The target is a peptidase C51 domain-containing protein from Sphingomonadaceae.

Target sequence: MTTASLAWMTYALQLIGLREVPGPGNSAVIAGWLKGLKAWWFDDATPWCGVFVGHVLQKAGFALPKHWYRAKGWLDWGRACQPAYGAVCILDRDGGGHVFFVMKVSKNFVWGVGGNQGDKVCEAKFDRARVLGFRWPATLALPTALVLIADGGGALSRNEA

Starting antibody Fv, with each chain numbered sequentially: VH: QVQLVQSGAEVKKPGASVKVSCKASGYTDTQSFSNWMRQAPGQGLEWMGWIYISAGVTTYADKFQGRVTFTLDTSISTAYMELSRLRSDDTAVYYCARKGEGTPNTIFGYWGQGTLVTVSS VL: DVVMTQSPLSLPVTLGQPASISCRSSQSLLDSLGLTLLHWYLQKPGQSPQLLIYLADTRASGVPDRFSGSGSGTDFTLKISRVEAEDVGVYYCMQAFELPFTFGQGTKLEIK

In silico complex, binder last:
Amino acid sequence: MTTASLAWMTYALQLIGLREVPGPGNSAVIAGWLKGLKAWWFDDATPWCGVFVGHVLQKAGFALPKHWYRAKGWLDWGRACQPAYGAVCILDRDGGGHVFFVMKVSKNFVWGVGGNQGDKVCEAKFDRARVLGFRWPATLALPTALVLIADGGGALSRNEA
Amino acid sequence: QVQLVQSGAEVKKPGASVKVSCKASGYTDTQSFSNWMRQAPGQGLEWMGWIYISAGVTTYADKFQGRVTFTLDTSISTAYMELSRLRSDDTAVYYCARKGEGTPNTIFGYWGQGTLVTVSS
Amino acid sequence: DVVMTQSPLSLPVTLGQPASISCRSSQSLLDSLGLTLLHWYLQKPGQSPQLLIYLADTRASGVPDRFSGSGSGTDFTLKISRVEAEDVGVYYCMQAFELPFTFGQGTKLEIK
Repeated sequence: MTTASLAWMTYALQLIGLREVPGPGNSAVIAGWLKGLKAWWFDDATPWCGVFVGHVLQKAGFALPKHWYRAKGWLDWGRACQPAYGAVCILDRDGGGHVFFVMKVSKNFVWGVGGNQGDKVCEAKFDRARVLGFRWPATLALPTALVLIADGGGALSRNEA
Repeated sequence: QVQLVQSGAEVKKPGASVKVSCKASGYTDTQSFSNWMRQAPGQGLEWMGWIYISAGVTTYADKFQGRVTFTLDTSISTAYMELSRLRSDDTAVYYCARKGEGTPNTIFGYWGQGTLVTVSS
Repeated sequence: DVVMTQSPLSLPVTLGQPASISCRSSQSLLDSLGLTLLHWYLQKPGQSPQLLIYLADTRASGVPDRFSGSGSGTDFTLKISRVEAEDVGVYYCMQAFELPFTFGQGTKLEIK
């Protein structure tokens, strides 16, 4: 089987650069994105990593978990898998969690594209010790596990959710 | 100064392959795509696909699937497009493009100068 | 694929007069996040395309404020309040709502 079934990763990567509400002088694009998110999701500054993952998966035609807007609400979504390209990864964090799509993995780190990573959609690197689980769409065959890469490269993300 | 500089014009026979390069200078964002478009003489623009710089993940428009390959050499900040089994109707100017600062990946803020590929017998 | 239809395809304009270019998509370009994924490019004679307007109504850096974009859903308009000689070229709309990204046929703006 080829990789043609990873439409959601294409959607996720399209959204890189989307930012949280900017101060004065930021682009109208960023302000419009955050206004749209607040208009039909929540009235408060809710961490939006779960919103991002939910939006991407819904666009790709997958059902969402009951509490998709919460990072740890994804622990029951789909089925467990090994670290794989496109898997949903859930991290532990003080006061909640973080959720994103896996791109690369090493012995000690995981890289992925997610929302609210430094107040934007971007690729970031995380300590693998924080991982609570990897999840895969229930309707698809389980993925091939990623080959581990070296631990090098990039600063760890510390500003996410 | 961001600049995308493409390789020079090429003349090819039907059935051959061509590889166009696109070197980025002043562009440091690896979480972006190198897009490829073409424009046949006197015609409009056509998107061929893109490659994600950080991870080398590709998406090809269906029309080109099986004939086009995008690759990267990150050590020299260069993206490549290779088109095989050329036909005369592949004669076009080929462009690379990338997003601008502070914009989403779907917005092509920087374009290369174009590479004319002529396919004739 | 999303089909993008521009009109007119040829637009002769007197210097200093306004110009208006229409772009219509075969489906809505409004995404679930409230963004309108429609961009405008200008290709001046002998040059590469350049970004003019993005997300339907936002001018790119360095674009004069005589250019404006509007519209949502399926119907979009690019306006030039006072055409100058440097505005000559072919204008393209492009949808970025779904892959493959697709362009309109182009509108060639010329000075009468």

All structures here are modeled, so read every effect on binding as a prediction rather than a measurement.

Problem: What does heavy V57M+P104E do to the starting design?

Solution: It brings a large predicted loss, so the starting design remains the current lead. Heavy V57 rests against target Y85, and heavy P104 grazes target I16. The variant has no reliable pose. A longer side chain at 57 may fit poorly, or replacing proline may loosen CDR-H3.

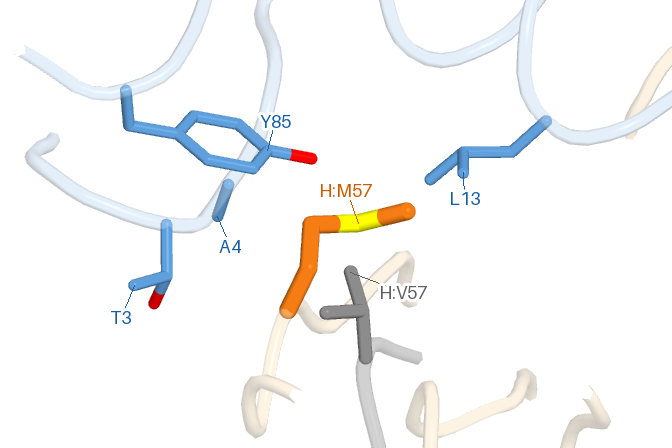
Heavy V57M near target L13 and Y85, with the old side chain gray, the new one orange and target residues blue. Only one of the repeated predictions is pictured each time, with dashes for its possible hydrogen bonds; the text follows the consensus of the predictions, so the two can differ.

Problem: How does heavy Q31W+N105V fare?

Solution: The pair is predicted to be very harmful and is dropped. Heavy Q31 hydrogen-bonds to the backbone of target E123, and heavy N105 to that of target L13. Both mutations remove amides suited to pairing with backbone, which may explain why no convincing complex emerges.

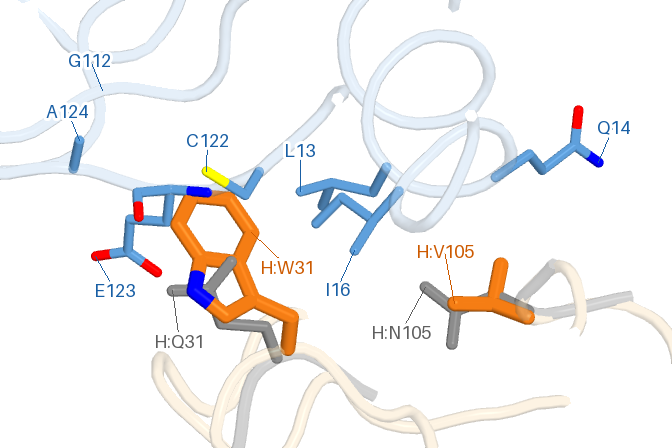
Heavy Q31W+N105V with target L13, Q14, I16 and E123.

Problem: What follows from heavy Y52M+V57F?

Solution: A large predicted loss rules it out. Heavy Y52 lies against target L13, I16 and M103 while hydrogen-bonding to target E123. Methionine lacks both ring and hydroxyl, and phenylalanine at 57 might crowd target Y85. The variant's pose is uncertain, and either mutation could be responsible.

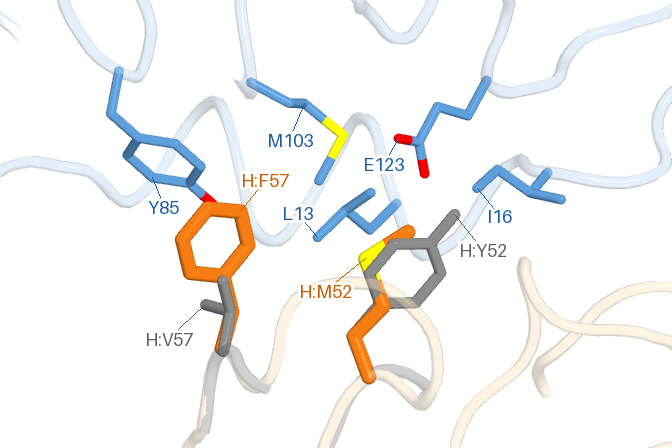
Heavy Y52M+V57F with target L13, Y85, M103 and E123.

Problem: What is the effect of heavy T106I + light L33F?

Solution: This is a predicted gain, and the variant becomes the current lead. Heavy I106 keeps threonine's contact with target Q14, while light F33 adds target W33 to leucine's contact with target H55. Heavy P104 now meets target L18, and heavy N105 gains backbone-to-backbone hydrogen bonds with target Q14 and I16. Broader aromatic packing and a better-seated CDR-H3 may both contribute.

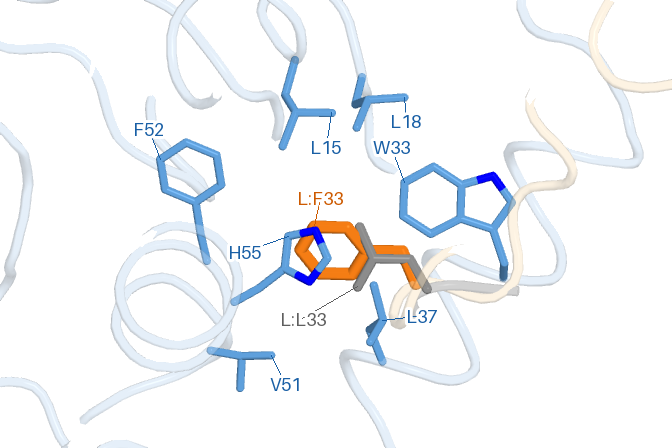
Light L33F among target L18, W33, F52 and H55.

Problem: Where does heavy I51V + light F33L leave the design?

Solution: Predicted binding is essentially unchanged, and the current lead stays. Heavy I51 only brushes target T2, and valine makes no lasting contact. The restored light L33 touches target L15, W33 and H55, suggesting that this patch does not require an aromatic ring.

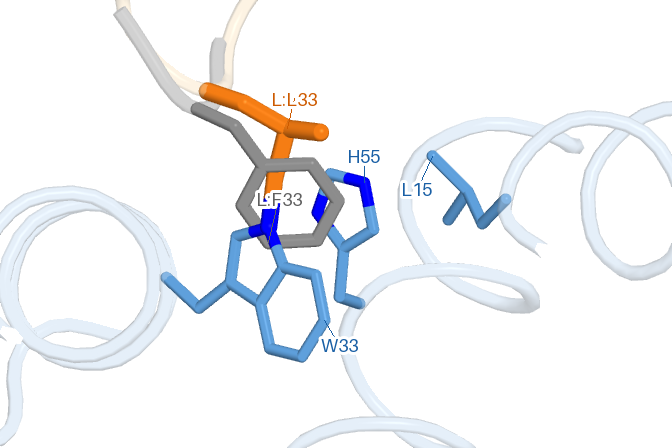
Light F33L with target L15, W33 and H55.

Problem: What happens with heavy S54R+G100S?

Solution: The pair is predicted to be helpful, and both mutations are carried forward. Heavy S54 hydrogen-bonds to target E123, whereas arginine packs against it and forms a salt bridge, despite the like charge of target K104 nearby. Heavy F33 picks up target Q14, while heavy Q31 loses its packing with target I16. Heavy position 100 makes no stable contact before or after, so the salt bridge is the likelier cause, though it is not tested alone.

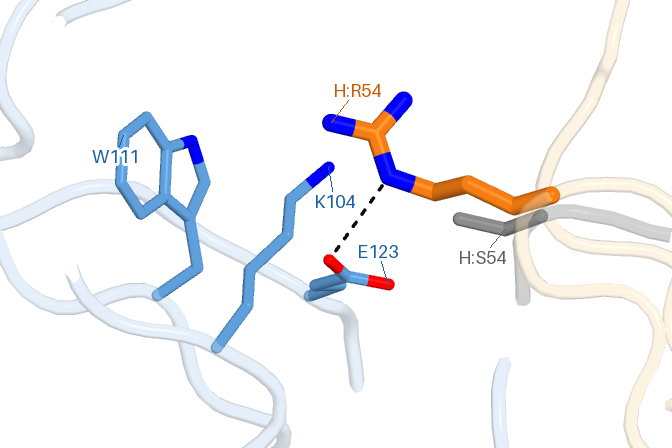
Heavy S54R beside target K104, W111 and E123.

Problem: How does heavy F33L compare with the current lead?

Solution: It yields a predicted gain and takes over as the current lead. Leucine touches target L13 and Q14 just as phenylalanine does, but the pose shifts and heavy I106 gains a backbone-to-backbone hydrogen bond with target Q14. The smaller side chain may let CDR-H3 settle more closely.

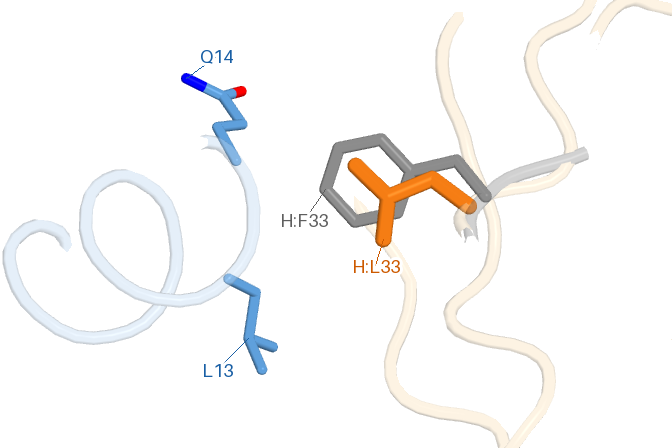
Heavy F33L with target L13 and Q14.

Problem: What does heavy Q31R + light L35S do?

Solution: The predicted loss is large, and neither mutation is kept. In the current lead, heavy Q31 touches target I16 and E123 and bonds to the latter's backbone, while light L35 skims target L18 and W33. The variant cannot be placed reliably. Arginine may be too long to reproduce glutamine's bond, though the serine could also matter.

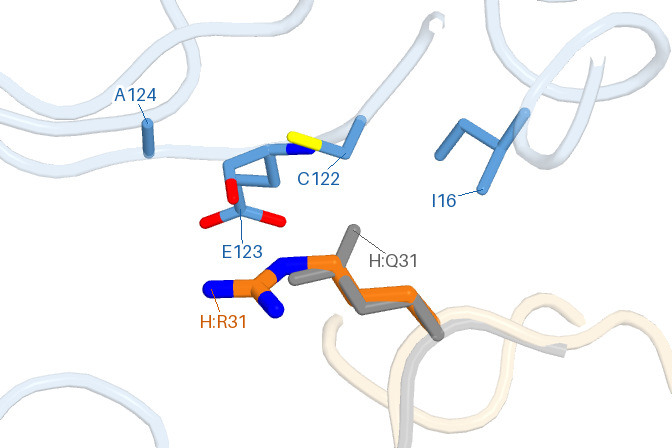
Heavy Q31R near target I16, C122 and E123.

Problem: What comes of light D31N?

Solution: It is predicted to be harmful and is set aside. Light D31 lies against target H55, but asparagine holds no steady contact. As the binder shifts, heavy L33 loses target Q14, and heavy W50 loses both its packing with target L13 and its hydrogen bond to target Q14. The negative charge may help position CDR-L1 beside the histidine.

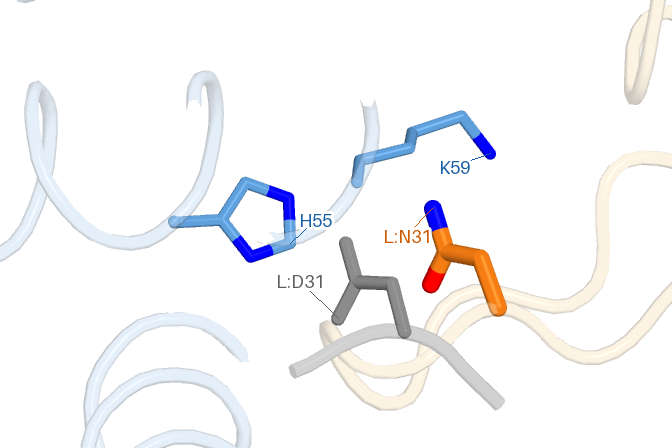
Light D31N with target H55 and K59.

Problem: How does the design respond to light S32N+F33I?

Solution: The pair is predicted to be harmless but offers no advantage, so the current lead holds. In a shifted pose, the hydrogen bond from light position 32 moves from target H55 to Q58. Light F33 contacts target L18, V51, F52 and H55, whereas isoleucine contacts target W33 and H55. This surface seems to accept alternative polar and hydrophobic partners.

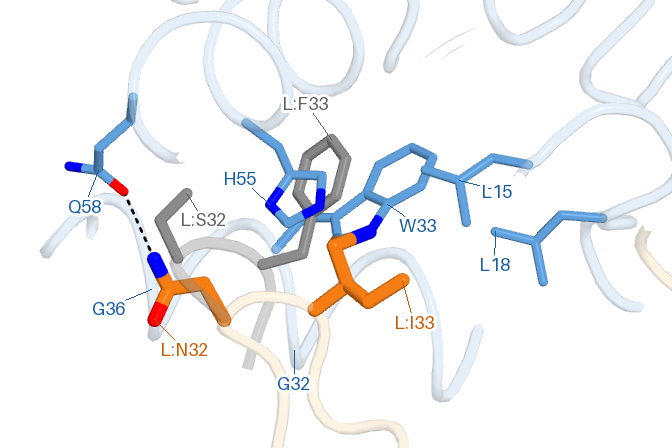
Light S32N+F33I near target W33, H55 and Q58.

Problem: What is the outcome of heavy N105F?

Solution: A large predicted loss leaves the current lead in place. Heavy N105 bonds to the backbone of target L13, while its own backbone pairs with target Q14 and I16. Phenylalanine gives no dependable pose, probably because a bulky ring cannot replace a small amide so close to the target's main chain.

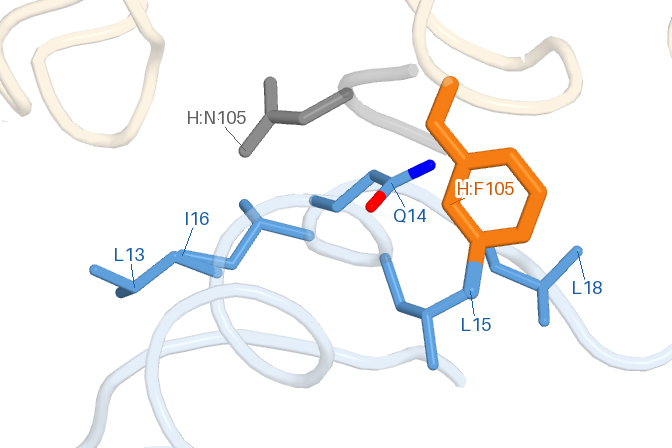
Heavy N105F with target L13, Q14 and I16.

Problem: How does heavy R54G+K99G turn out?

Solution: It is predicted to be harmful and is not adopted. Heavy G54 gives up the salt bridge to target E123, and heavy G99 loses lysine's faint contact with target I16 and G17. The pose moves, bringing light F33 onto target G32 and G36 and light L35 onto target V29, but breaking hydrogen bonds to target Q14, H55 and K59. The missing charge pair and added flexibility are both plausible causes.

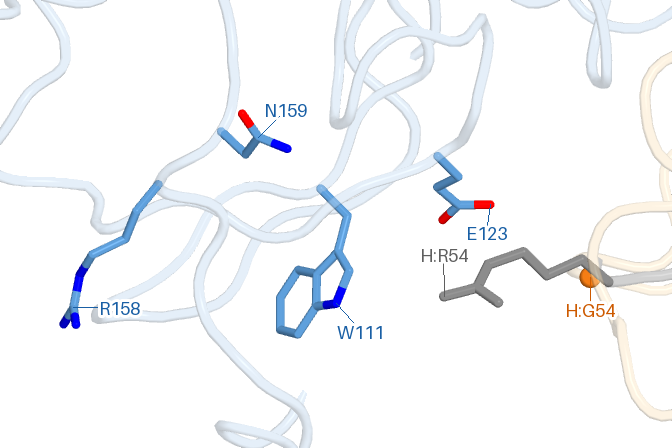
Heavy R54G near target W111 and E123.

Problem: What should we expect from heavy Q31R+R54W?

Solution: The variant is dropped with a large predicted loss. Heavy Q31 and R54 both hold target E123, one by its backbone and the other by its carboxylate. No trustworthy pose remains, perhaps because both holds are disturbed together.

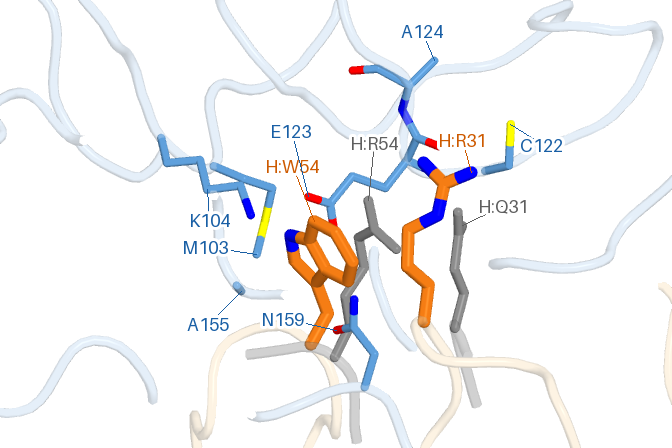
Heavy Q31R+R54W with target K104, C122 and E123.

Problem: What results from heavy Y52Q+R54G?

Solution: This pair is predicted to be very harmful, so the current lead stands. Glutamine can hydrogen-bond but lacks the ring that heavy Y52 lays against target L13, I16 and M103, and glycine cannot form a salt bridge with target E123. Those combined losses may explain why the pose is unresolved.

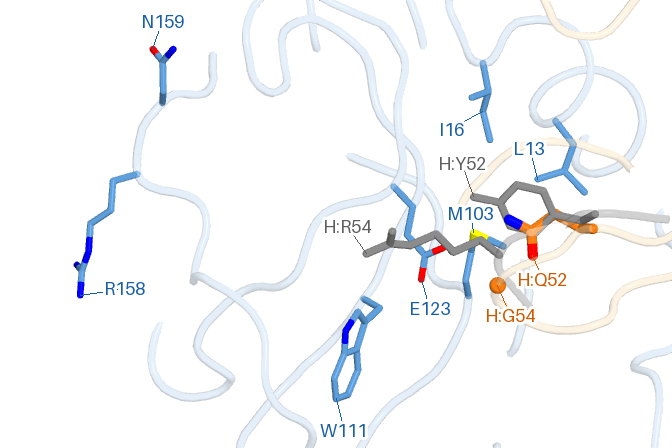
Heavy Y52Q+R54G with target L13, I16, M103 and E123.

Problem: What does heavy Y52R do on its own?

Solution: It causes a large predicted loss and is discarded. No credible pose is found once tyrosine's packing and its hydrogen bond to target E123 are removed. Arginine could in principle pair with that glutamate, but its charge probably suits the nonpolar target L13, I16 and M103 poorly.

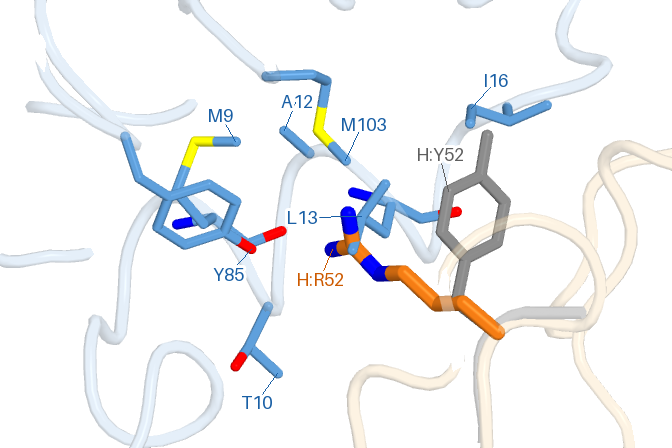
Heavy Y52R near target L13, I16 and M103.

The best design overall carries heavy F33L+S54R+G100S+T106I and light L33F, a large predicted gain over the start with a confidently modeled interface.

Final sequence: VH: QVQLVQSGAEVKKPGASVKVSCKASGYTDTQSLSNWMRQAPGQGLEWMGWIYIRAGVTTYADKFQGRVTFTLDTSISTAYMELSRLRSDDTAVYYCARKSEGTPNIIFGYWGQGTLVTVSS VL: DVVMTQSPLSLPVTLGQPASISCRSSQSLLDSFGLTLLHWYLQKPGQSPQLLIYLADTRASGVPDRFSGSGSGTDFTLKISRVEAEDVGVYYCMQAFELPFTFGQGTKLEIK

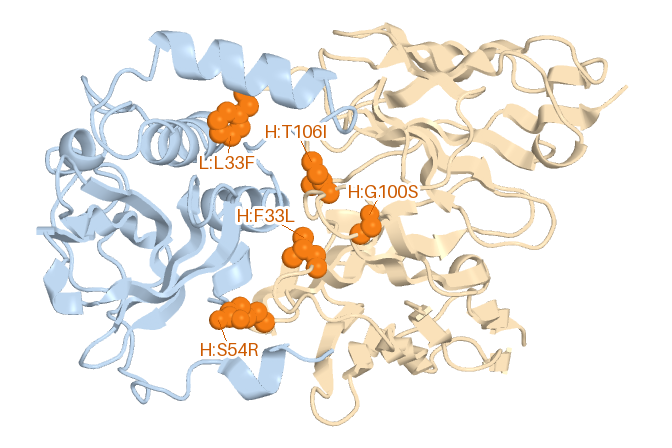
The final complex, with the target pale blue, the binder pale orange and side chains that differ from the start as orange spheres.

The predictions favor a binder that grips the target's L13 to I16 stretch and E123 together. That means a small amide at heavy 105 to meet the target backbone, and tyrosine at heavy 52 to combine nonpolar packing with a hydrogen bond. Leucine is preferred to phenylalanine at heavy 33. Paired mutations also support, less directly, glutamine at heavy 31, arginine at heavy 54 and isoleucine at heavy 106.

Around target H55, the models favor aspartate at light 31, while accepting serine or asparagine at light 32 and several hydrophobic residues at light 33. They argue against enlarging the backbone-binding amides, replacing heavy Y52, neutralizing light D31 or giving up the salt bridge to target E123.